Mutational analysis of a nanobody designed against a bacterial MBL fold metallo-hydrolase

Target, a bacterial MBL fold metallo-hydrolase: MTSQSLPVHEGMIIPFAGHKISVIETPGHSEGGVCFLVDGNLFVGDTLFRHSIGRYDLHGSDGEALFHSIRKKLYKLPDDTKVYPGHEMDTDIGHEKKYNMFVKGKIQ

Starting nanobody (numbered sequentially along the chain): EVQLVESGGGLVQAGGSLRLSCAASGFTFGINPMTWYRQAPGKEREWVAAILRGGITYYADSVKGRFTISRDNSKNTVYLQMNSLKPEDTAVYYCNVILFSSRRPLTPYWGQGTQVTVSS

The two are predicted to dock like this:
């Protein structure tokens, strides 16, 4: 039993279990970085972690794009938005805005 | 690669119970949403229950209060406990995972299904 891959792009809305998945493009760690938002639950892959961010020091990465994705897109979500990284602990947008030093100071 | 194997289906009298299992492999378990769907003869496949990371669960109105989705990360298995079964619940039940990786295409994966038949 196989199913077709679904290409996704910024602002796309995908029906899911009587709810909706919102697509947010978040390049920086990779060119094709995306996050998925479901009812205040944000699945961020390798873009944002508790007290850290995705790597941007490899070929094909783009640190300025990653900072933009986090500051201008993810941090615009409500503070109580739960954040689920591809690995490591859960967090939320409000917590990372306050405590994530990788997006503040020296990382800029 | 990604493999989902459903089990636990069968024939049961109305009012009875069944517990479905979905054994998963080929991906990191417990991160991505997993969903039970069902398809009755002549009807479109419909979602039944979903479980997301963080303990979040969703239920279709037709099964709310009767069905419970759960997950055991140590066994890489998602369950569907079905109580108070009705003839209308007769269907093939499918397990599904959507990988929320950083990859641009969303790729859903499906199991082969397990038949549930509820007799009146």
């Amino acid at each position: 039993m196989t199913s077709q891959s679904l290409p996704v792009h910024e602002g796309m809305i995908i029906p899911f279990a009587g709810h909706k998945i919102s697509v947010i493009e978040t390049p920086g760690h990779s060119e094709g970085g995306v996050c998925f938002l479901v009812d205040g639950n944000l699945f961020v892959g390798d873009t944002l972690f508790r007290h850290s961010i995705g790597r941007y020091d490899l070929h094909g990465s783009d640190g300025e794009a990653l900072f933009h994705s986090i500051r201008k897109k993810l941090y615009k979500l409500p503070d109580d938005t739960k954040v689920y990284p591809g690995h490591e602990m859960d967090t939320d947008i409000g917590h990372e805005k306050k405590y994530n030093m990788f997006v503040k100071g020296k990382i800029q | 690669e990604v493999q989902l194997v459903e089990s636990g289906g069968g024939l049961v009298q109305a009012g009875g119970s069944l517990r479905l299992s979905c054994a998963a492999s080929g991906f990191t378990f417990g991160i991505n949403p997993m969903t039970w769907y069902r398809q009755a003869p002549g009807k479109e496949r419909e979602w039944v229950a979903a479980i997301l990371r963080g303990g979040i669960t969703y239920y279709a109105d037709s099964v709310k209060g009767r069905f419970t989705i759960s997950r055991d990360n140590s066994k890489n298995t998602v369950y569907l406990q079905m109580n108070s079964l009705k003839p209308e619940d007769t269907a093939v039940y499918y397990c599904n995972v959507i990988l929320f990786s950083s990859r641009r295409p969303l790729t859903p994966y499906w199991g082969q299904g397990t038949q549930v038949t509820v007799s009146s």

All structures and binding effects are computed predictions, not experimental measurements.

(1) The first variant mutates nanobody Ser101 to Arg, Ser102 to Leu and Thr107 to Ile, all in CDR3, and is predicted to bind worse than the starting design, the initial baseline. Both serines made only marginal contact. Arg101 adds little and Leu102 reaches target Gly45, while Ile107 still touches target Ser5 but lacks the hydroxyl that hydrogen-bonded to it. That loss may contribute, although no mutation is isolated.

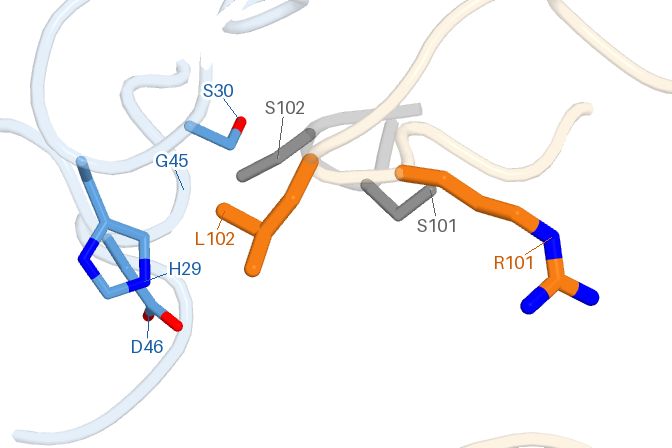
Ser101 to Arg and Ser102 to Leu near target His29, Ser30, Gly45 and Asp46, with old side chains gray, new ones orange and target residues blue. Dashes in these pictures mark polar contacts in a single prediction; the text follows the consensus of the predictions, so the two can differ.

(2) Combining Thr35 to His in CDR1 with Arg104 to Leu and Pro108 to Val in CDR3 is expected to hurt greatly. In the baseline, Thr35 grazes target Phe16, Pro108 rests on target Ser3, and Arg104 forms a salt bridge with target Glu25 that leucine cannot make. The variant cannot be placed reliably on the target, so its contacts are unknown.

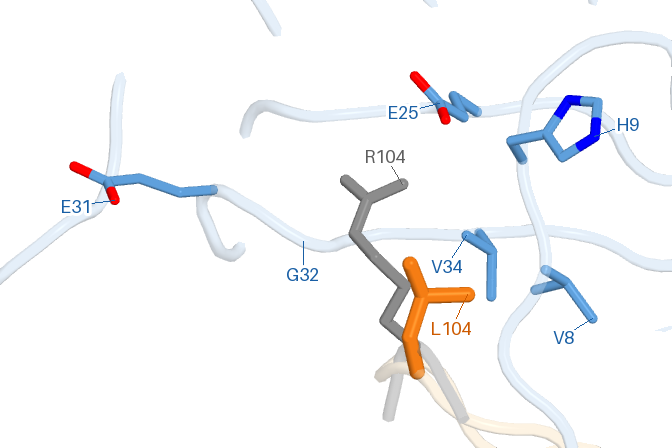
Arg104 to Leu, with target Val8, Glu25, Glu31 and Gly32.

(3) With Ile31 to His in CDR1, Tyr58 to Glu in CDR2 and Arg104 to Asn in CDR3, the nanobody comes out far behind in the prediction. No dependable complex emerges. Tyr58 had packed against target Phe16 and His19 and hydrogen-bonded to target Asp39, which a glutamate might repel. Losing the Arg104 salt bridge could also matter.

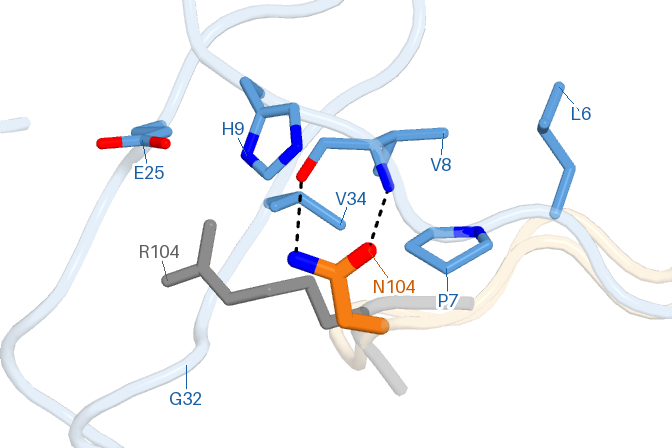
Arg104 to Asn, with target Val8, Glu25, Gly32 and Val34.

(4) Ala50 to Gly in CDR2 is predicted to bind more weakly. The alanine methyl group sits against target Phe16, whereas glycine scarcely reaches that residue or its neighbor Ala17. Even this small piece of hydrophobic packing appears useful, and a new contact between nanobody Leu106 and target Ile14 does not make up for it.

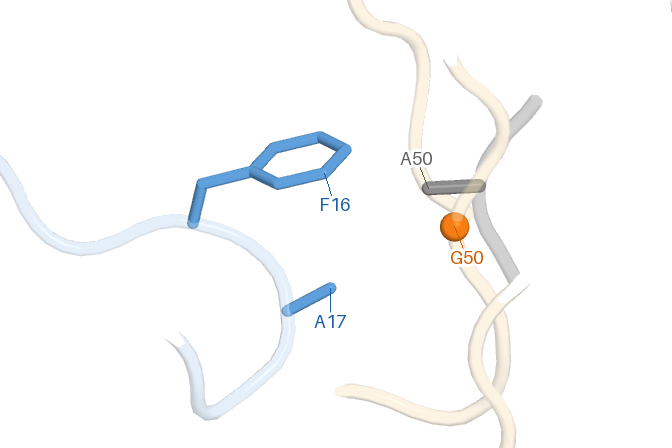
Ala50 to Gly beside target Phe16 and Ala17.

(5) Pro105 to Arg in CDR3 is predicted to bind better and becomes the baseline. Proline only brushed target residues Ser5 through Pro7. Arginine hydrogen-bonds to the side chain and backbone of target Ser5 and lies against Pro7, while nanobody Arg104 gains a backbone hydrogen bond with target Gly32. A long hydrogen-bond donor plausibly suits this spot, outweighing contacts lost elsewhere with target Val8 and Glu88.

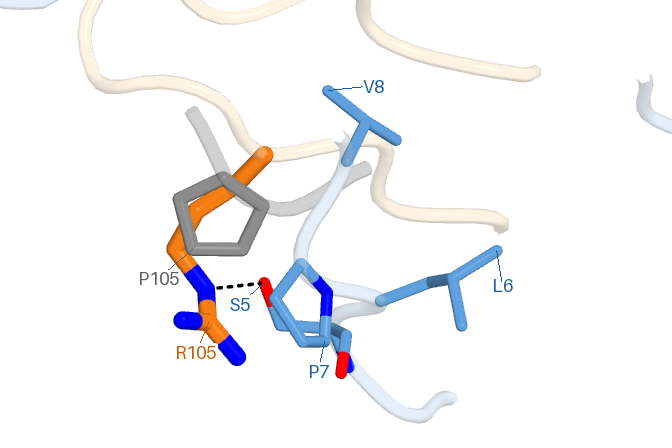
Pro105 to Arg alongside target Ser5, Leu6, Pro7 and Val8.

(6) Mutating Arg104 to Tyr in CDR3 is expected to hurt relative to the new baseline. The ring adds packing against target Val8 and Val34, but the backbone hydrogen bond to target Gly32 disappears. That loss, or the removal of a positive charge beside target Glu25, may cost more than the packing returns.

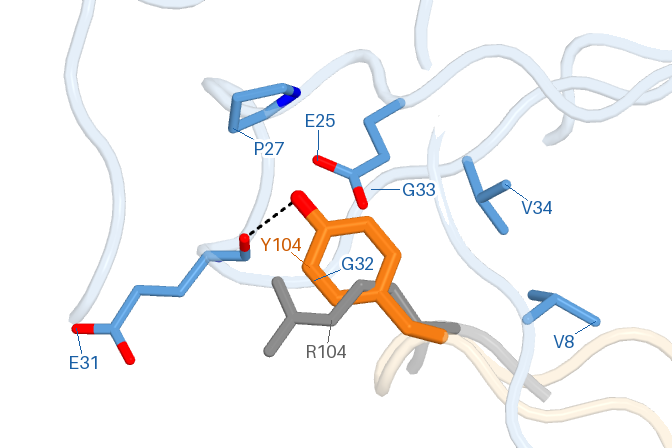
Arg104 to Tyr among target Val8, Glu25, Gly32 and Val34.

(7) Gly54 to Phe in CDR2 is predicted to bind much more weakly. The new ring settles on target Tyr84, which glycine hardly reached. Neighboring nanobody Arg53 loses both Tyr84 and its salt bridge with target Asp90, and nanobody Phe100 leaves target Phe43. The added bulk seems to displace more valuable interactions.

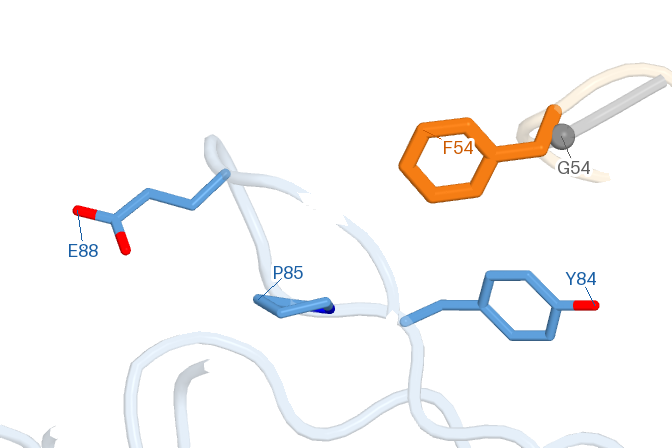
Gly54 to Phe near target Tyr84, Pro85 and Glu88, with the old nanobody overlaid on the new pose.

(8) Leu52 to Lys in CDR2 comes out far behind in the prediction. Leucine contacts a hydrophobic cluster formed by target Phe16, Val38 and Phe43. There is no trustworthy model of the lysine complex, but the cost of burying a charge among these nonpolar side chains is a likely explanation.

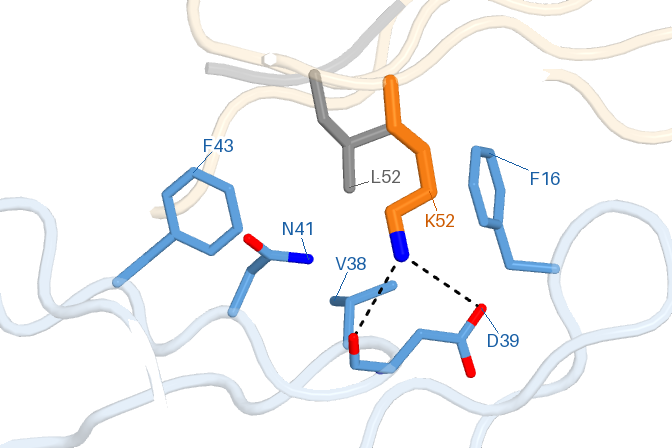
Leu52 to Lys, with target Phe16, Val38 and Phe43.

(9) A variant carrying Ile98 to Leu, Arg103 to Ala and Pro108 to Glu, all in CDR3, is predicted to bind more tightly, and these mutations join Arg105 in the baseline. Leu98 keeps the contact with target Phe16, and position 103 stays peripheral. Glu108 forms a backbone hydrogen bond with target Gln4, which proline only skimmed, and framework Trp110 gains another with target Thr2. Replacing proline frees a backbone amide and may extend strand-like pairing, though the mutations are not tested separately.

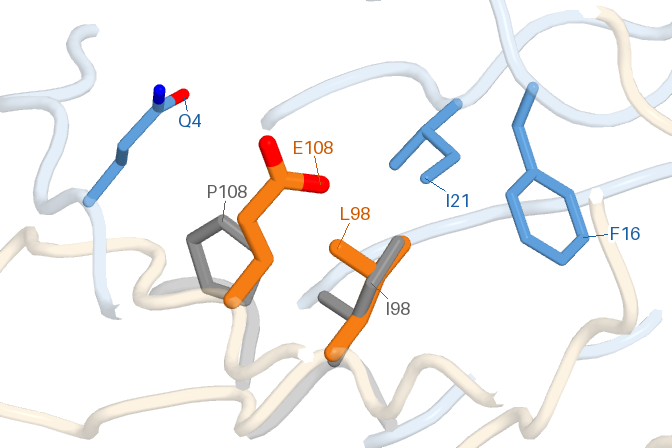
Pro108 to Glu and Ile98 to Leu, with target Gln4, Phe16 and Ile21.

(10) Tyr58 to Asp in CDR2 is predicted to bind far worse than this baseline. Tyrosine covers target Phe16, Ala17 and His19 and hydrogen-bonds to Asp39, whereas aspartate makes only a hydrogen bond to the backbone of target Gly18. Nanobody Leu52 and Ile56 also lose contacts, suggesting that the ring supports the surrounding CDR2 packing.

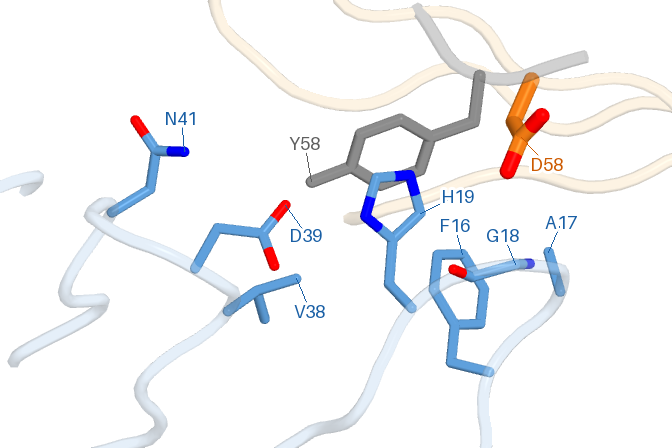
Tyr58 to Asp near target Phe16, Gly18, His19 and Asp39.

(11) Together, Ala50 to Pro in CDR2 and Leu106 to Tyr and Glu108 to Asp in CDR3 are expected to hurt severely. Pro50 still meets target Phe16, but nanobody Tyr58 no longer does. Tyr106 lacks the leucine's contact with target Phe36, Asp108 exchanges backbone pairing with target Gln4 for a bond to Ser3, and the salt bridge from nanobody Arg53 breaks. The damage cannot be assigned to one mutation.

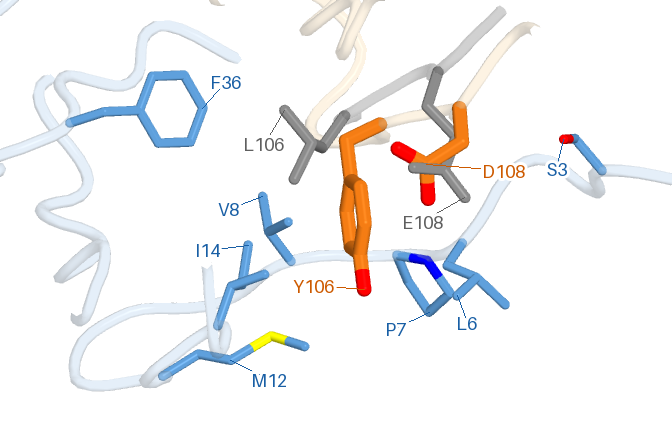
Leu106 to Tyr and Glu108 to Asp, with target Ser3, Leu6, Ile14 and Phe36.

(12) Changing Arg53 to Pro in CDR2 puts the design behind in the prediction. Arginine lies against target Tyr84 and forms a salt bridge with target Asp90. Proline gives up both and touches target Phe43 instead, apparently a poor exchange for a long side chain with a complementary charge.

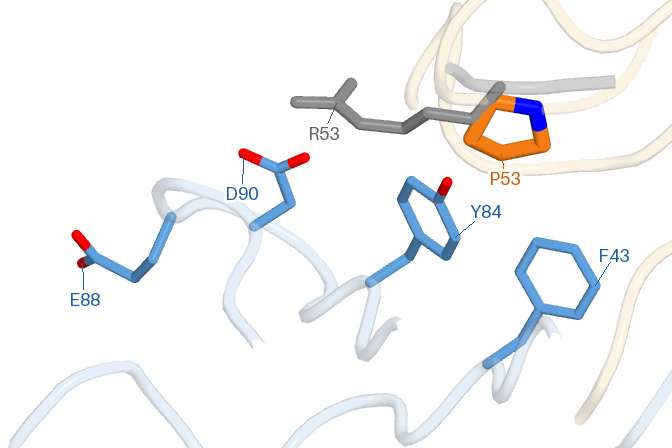
Arg53 to Pro, with target Phe43, Tyr84 and Asp90.

(13) Leu106 to Phe in CDR3 is predicted to bind more weakly. The backbone hydrogen bond with target Leu6 survives but, like tyrosine in variant 11, the ring contacts target Leu6, Val8 and Ile14 while losing Phe36. Leucine probably fits this hydrophobic patch better than an aromatic ring. Nanobody Arg53 also loses its salt bridge, for reasons the local contacts do not explain.

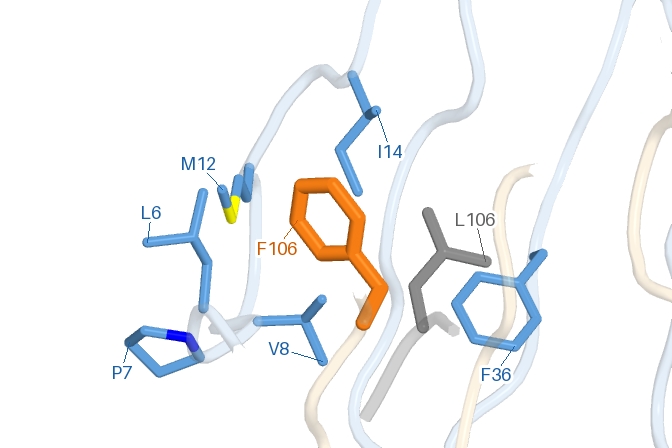
Leu106 to Phe among target Leu6, Val8, Ile14 and Phe36.

(14) Arg105 to Tyr in CDR3 comes out about level in the prediction, and the baseline keeps arginine. Tyrosine retains the packing against target Pro7 without the hydrogen bond to target Ser5. That bond therefore looks dispensable, and the gain in variant 5 may owe more to packing or to the removal of proline.

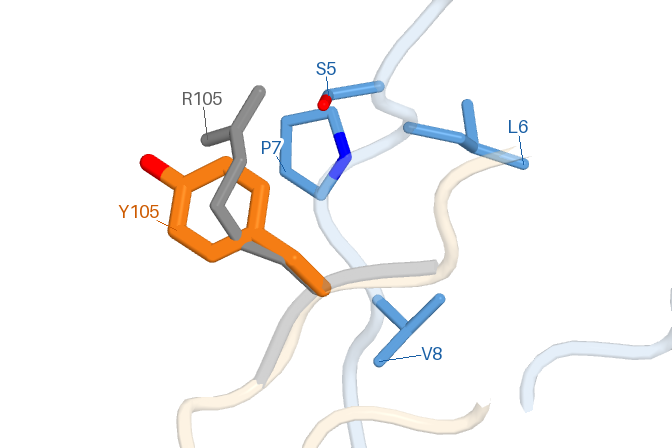
Arg105 to Tyr beside target Ser5 and Pro7.

(15) The combination of Leu52 to Gln and Tyr58 to Asp in CDR2 with Leu106 to Arg in CDR3 is predicted to bind much worse. Its position on the target is too uncertain to assign contacts. Polar or charged groups replace side chains that covered target Phe16, Phe43 and Phe36, probably undermining the hydrophobic packing. Asp58 alone already carries a large predicted penalty in variant 10.

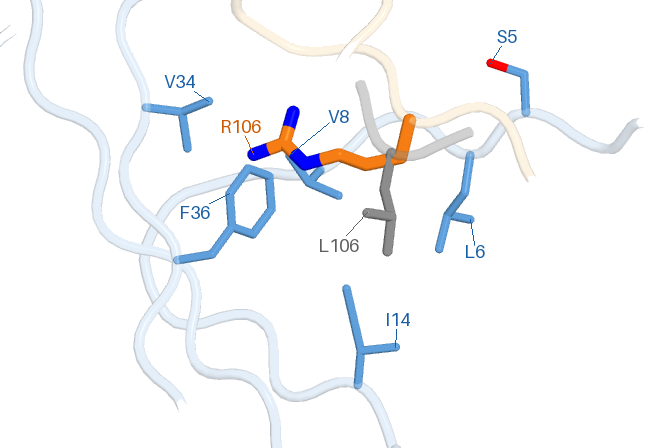
Leu106 to Arg near target Leu6, Ile14 and Phe36, with the variant overlaid on the earlier design's pose.

(16) Introducing Tyr58 to Ser in CDR2 with Ser102 to Asp and Glu108 to Ser in CDR3 is expected to hurt. Ser58 hydrogen-bonds to target Ala17 and His19, but nanobody positions 50, 52 and 58 all lose their packing against target Phe16. Positions 102 and 108 keep their backbone bonds, although Asp102 brings a like charge close to target Asp46. Lost packing and repulsion may both contribute.

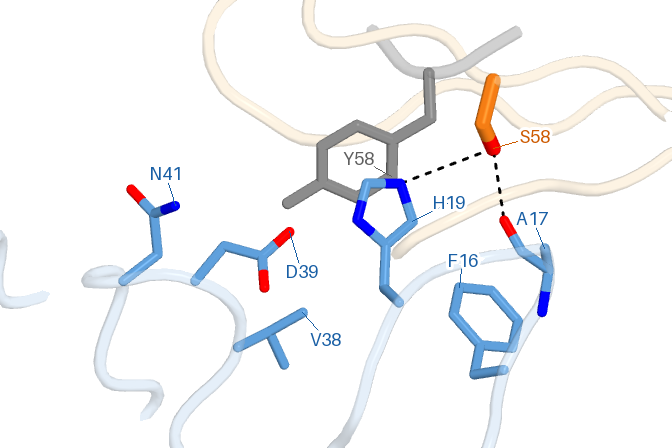
Tyr58 to Ser, with target Phe16, Ala17, His19 and Asp39.

The best design overall is variant 9, which carries Ile98 to Leu, Arg103 to Ala, Pro105 to Arg and Pro108 to Glu. It is predicted to bind far better than the starting nanobody, and its interface is modelled with confidence.

Final nanobody: EVQLVESGGGLVQAGGSLRLSCAASGFTFGINPMTWYRQAPGKEREWVAAILRGGITYYADSVKGRFTISRDNSKNTVYLQMNSLKPEDTAVYYCNVLLFSSARRLTEYWGQGTQVTVSS

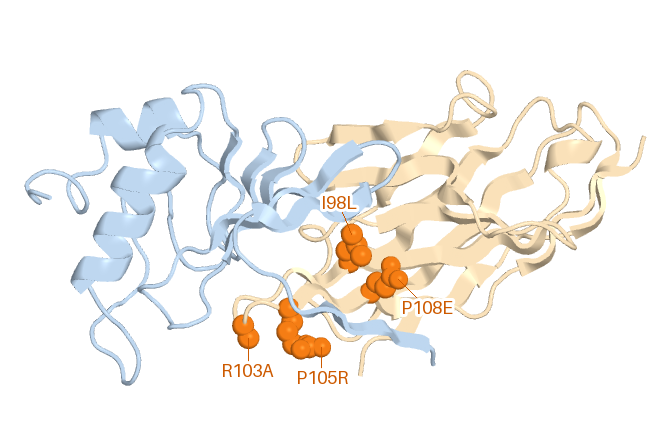
The whole final complex, with the target pale blue, the nanobody pale orange and side chains that differ from the start as orange spheres.

The predictions favor a close hydrophobic fit around target Phe16, supplied by nanobody Pro33, Ala50, Leu52, Tyr58 and Leu98, with Phe100 covering target Ile21, Phe36 and Phe43. Among the residues tried, the nanobody does best with a small methyl group at 50, aliphatic leucine at 52 and 106, and tyrosine at 58, whose hydroxyl reaches target Asp39. Arginine is favored at 53 and 104, beside target Asp90 and Glu25 respectively.

They also favor backbone pairing of CDR3 and Trp110 with the target's N-terminal segment, from Thr2 to Val8. Residues other than proline appear preferable at nanobody positions 105 and 108, with arginine or tyrosine serving at 105 and glutamate retained at 108. The changes to avoid, according to the predictions, are a charge at 52, loss of the ring at 58, bulk at Gly54, aromatic side chains at 106, and removal of the arginines that face the target's acidic residues.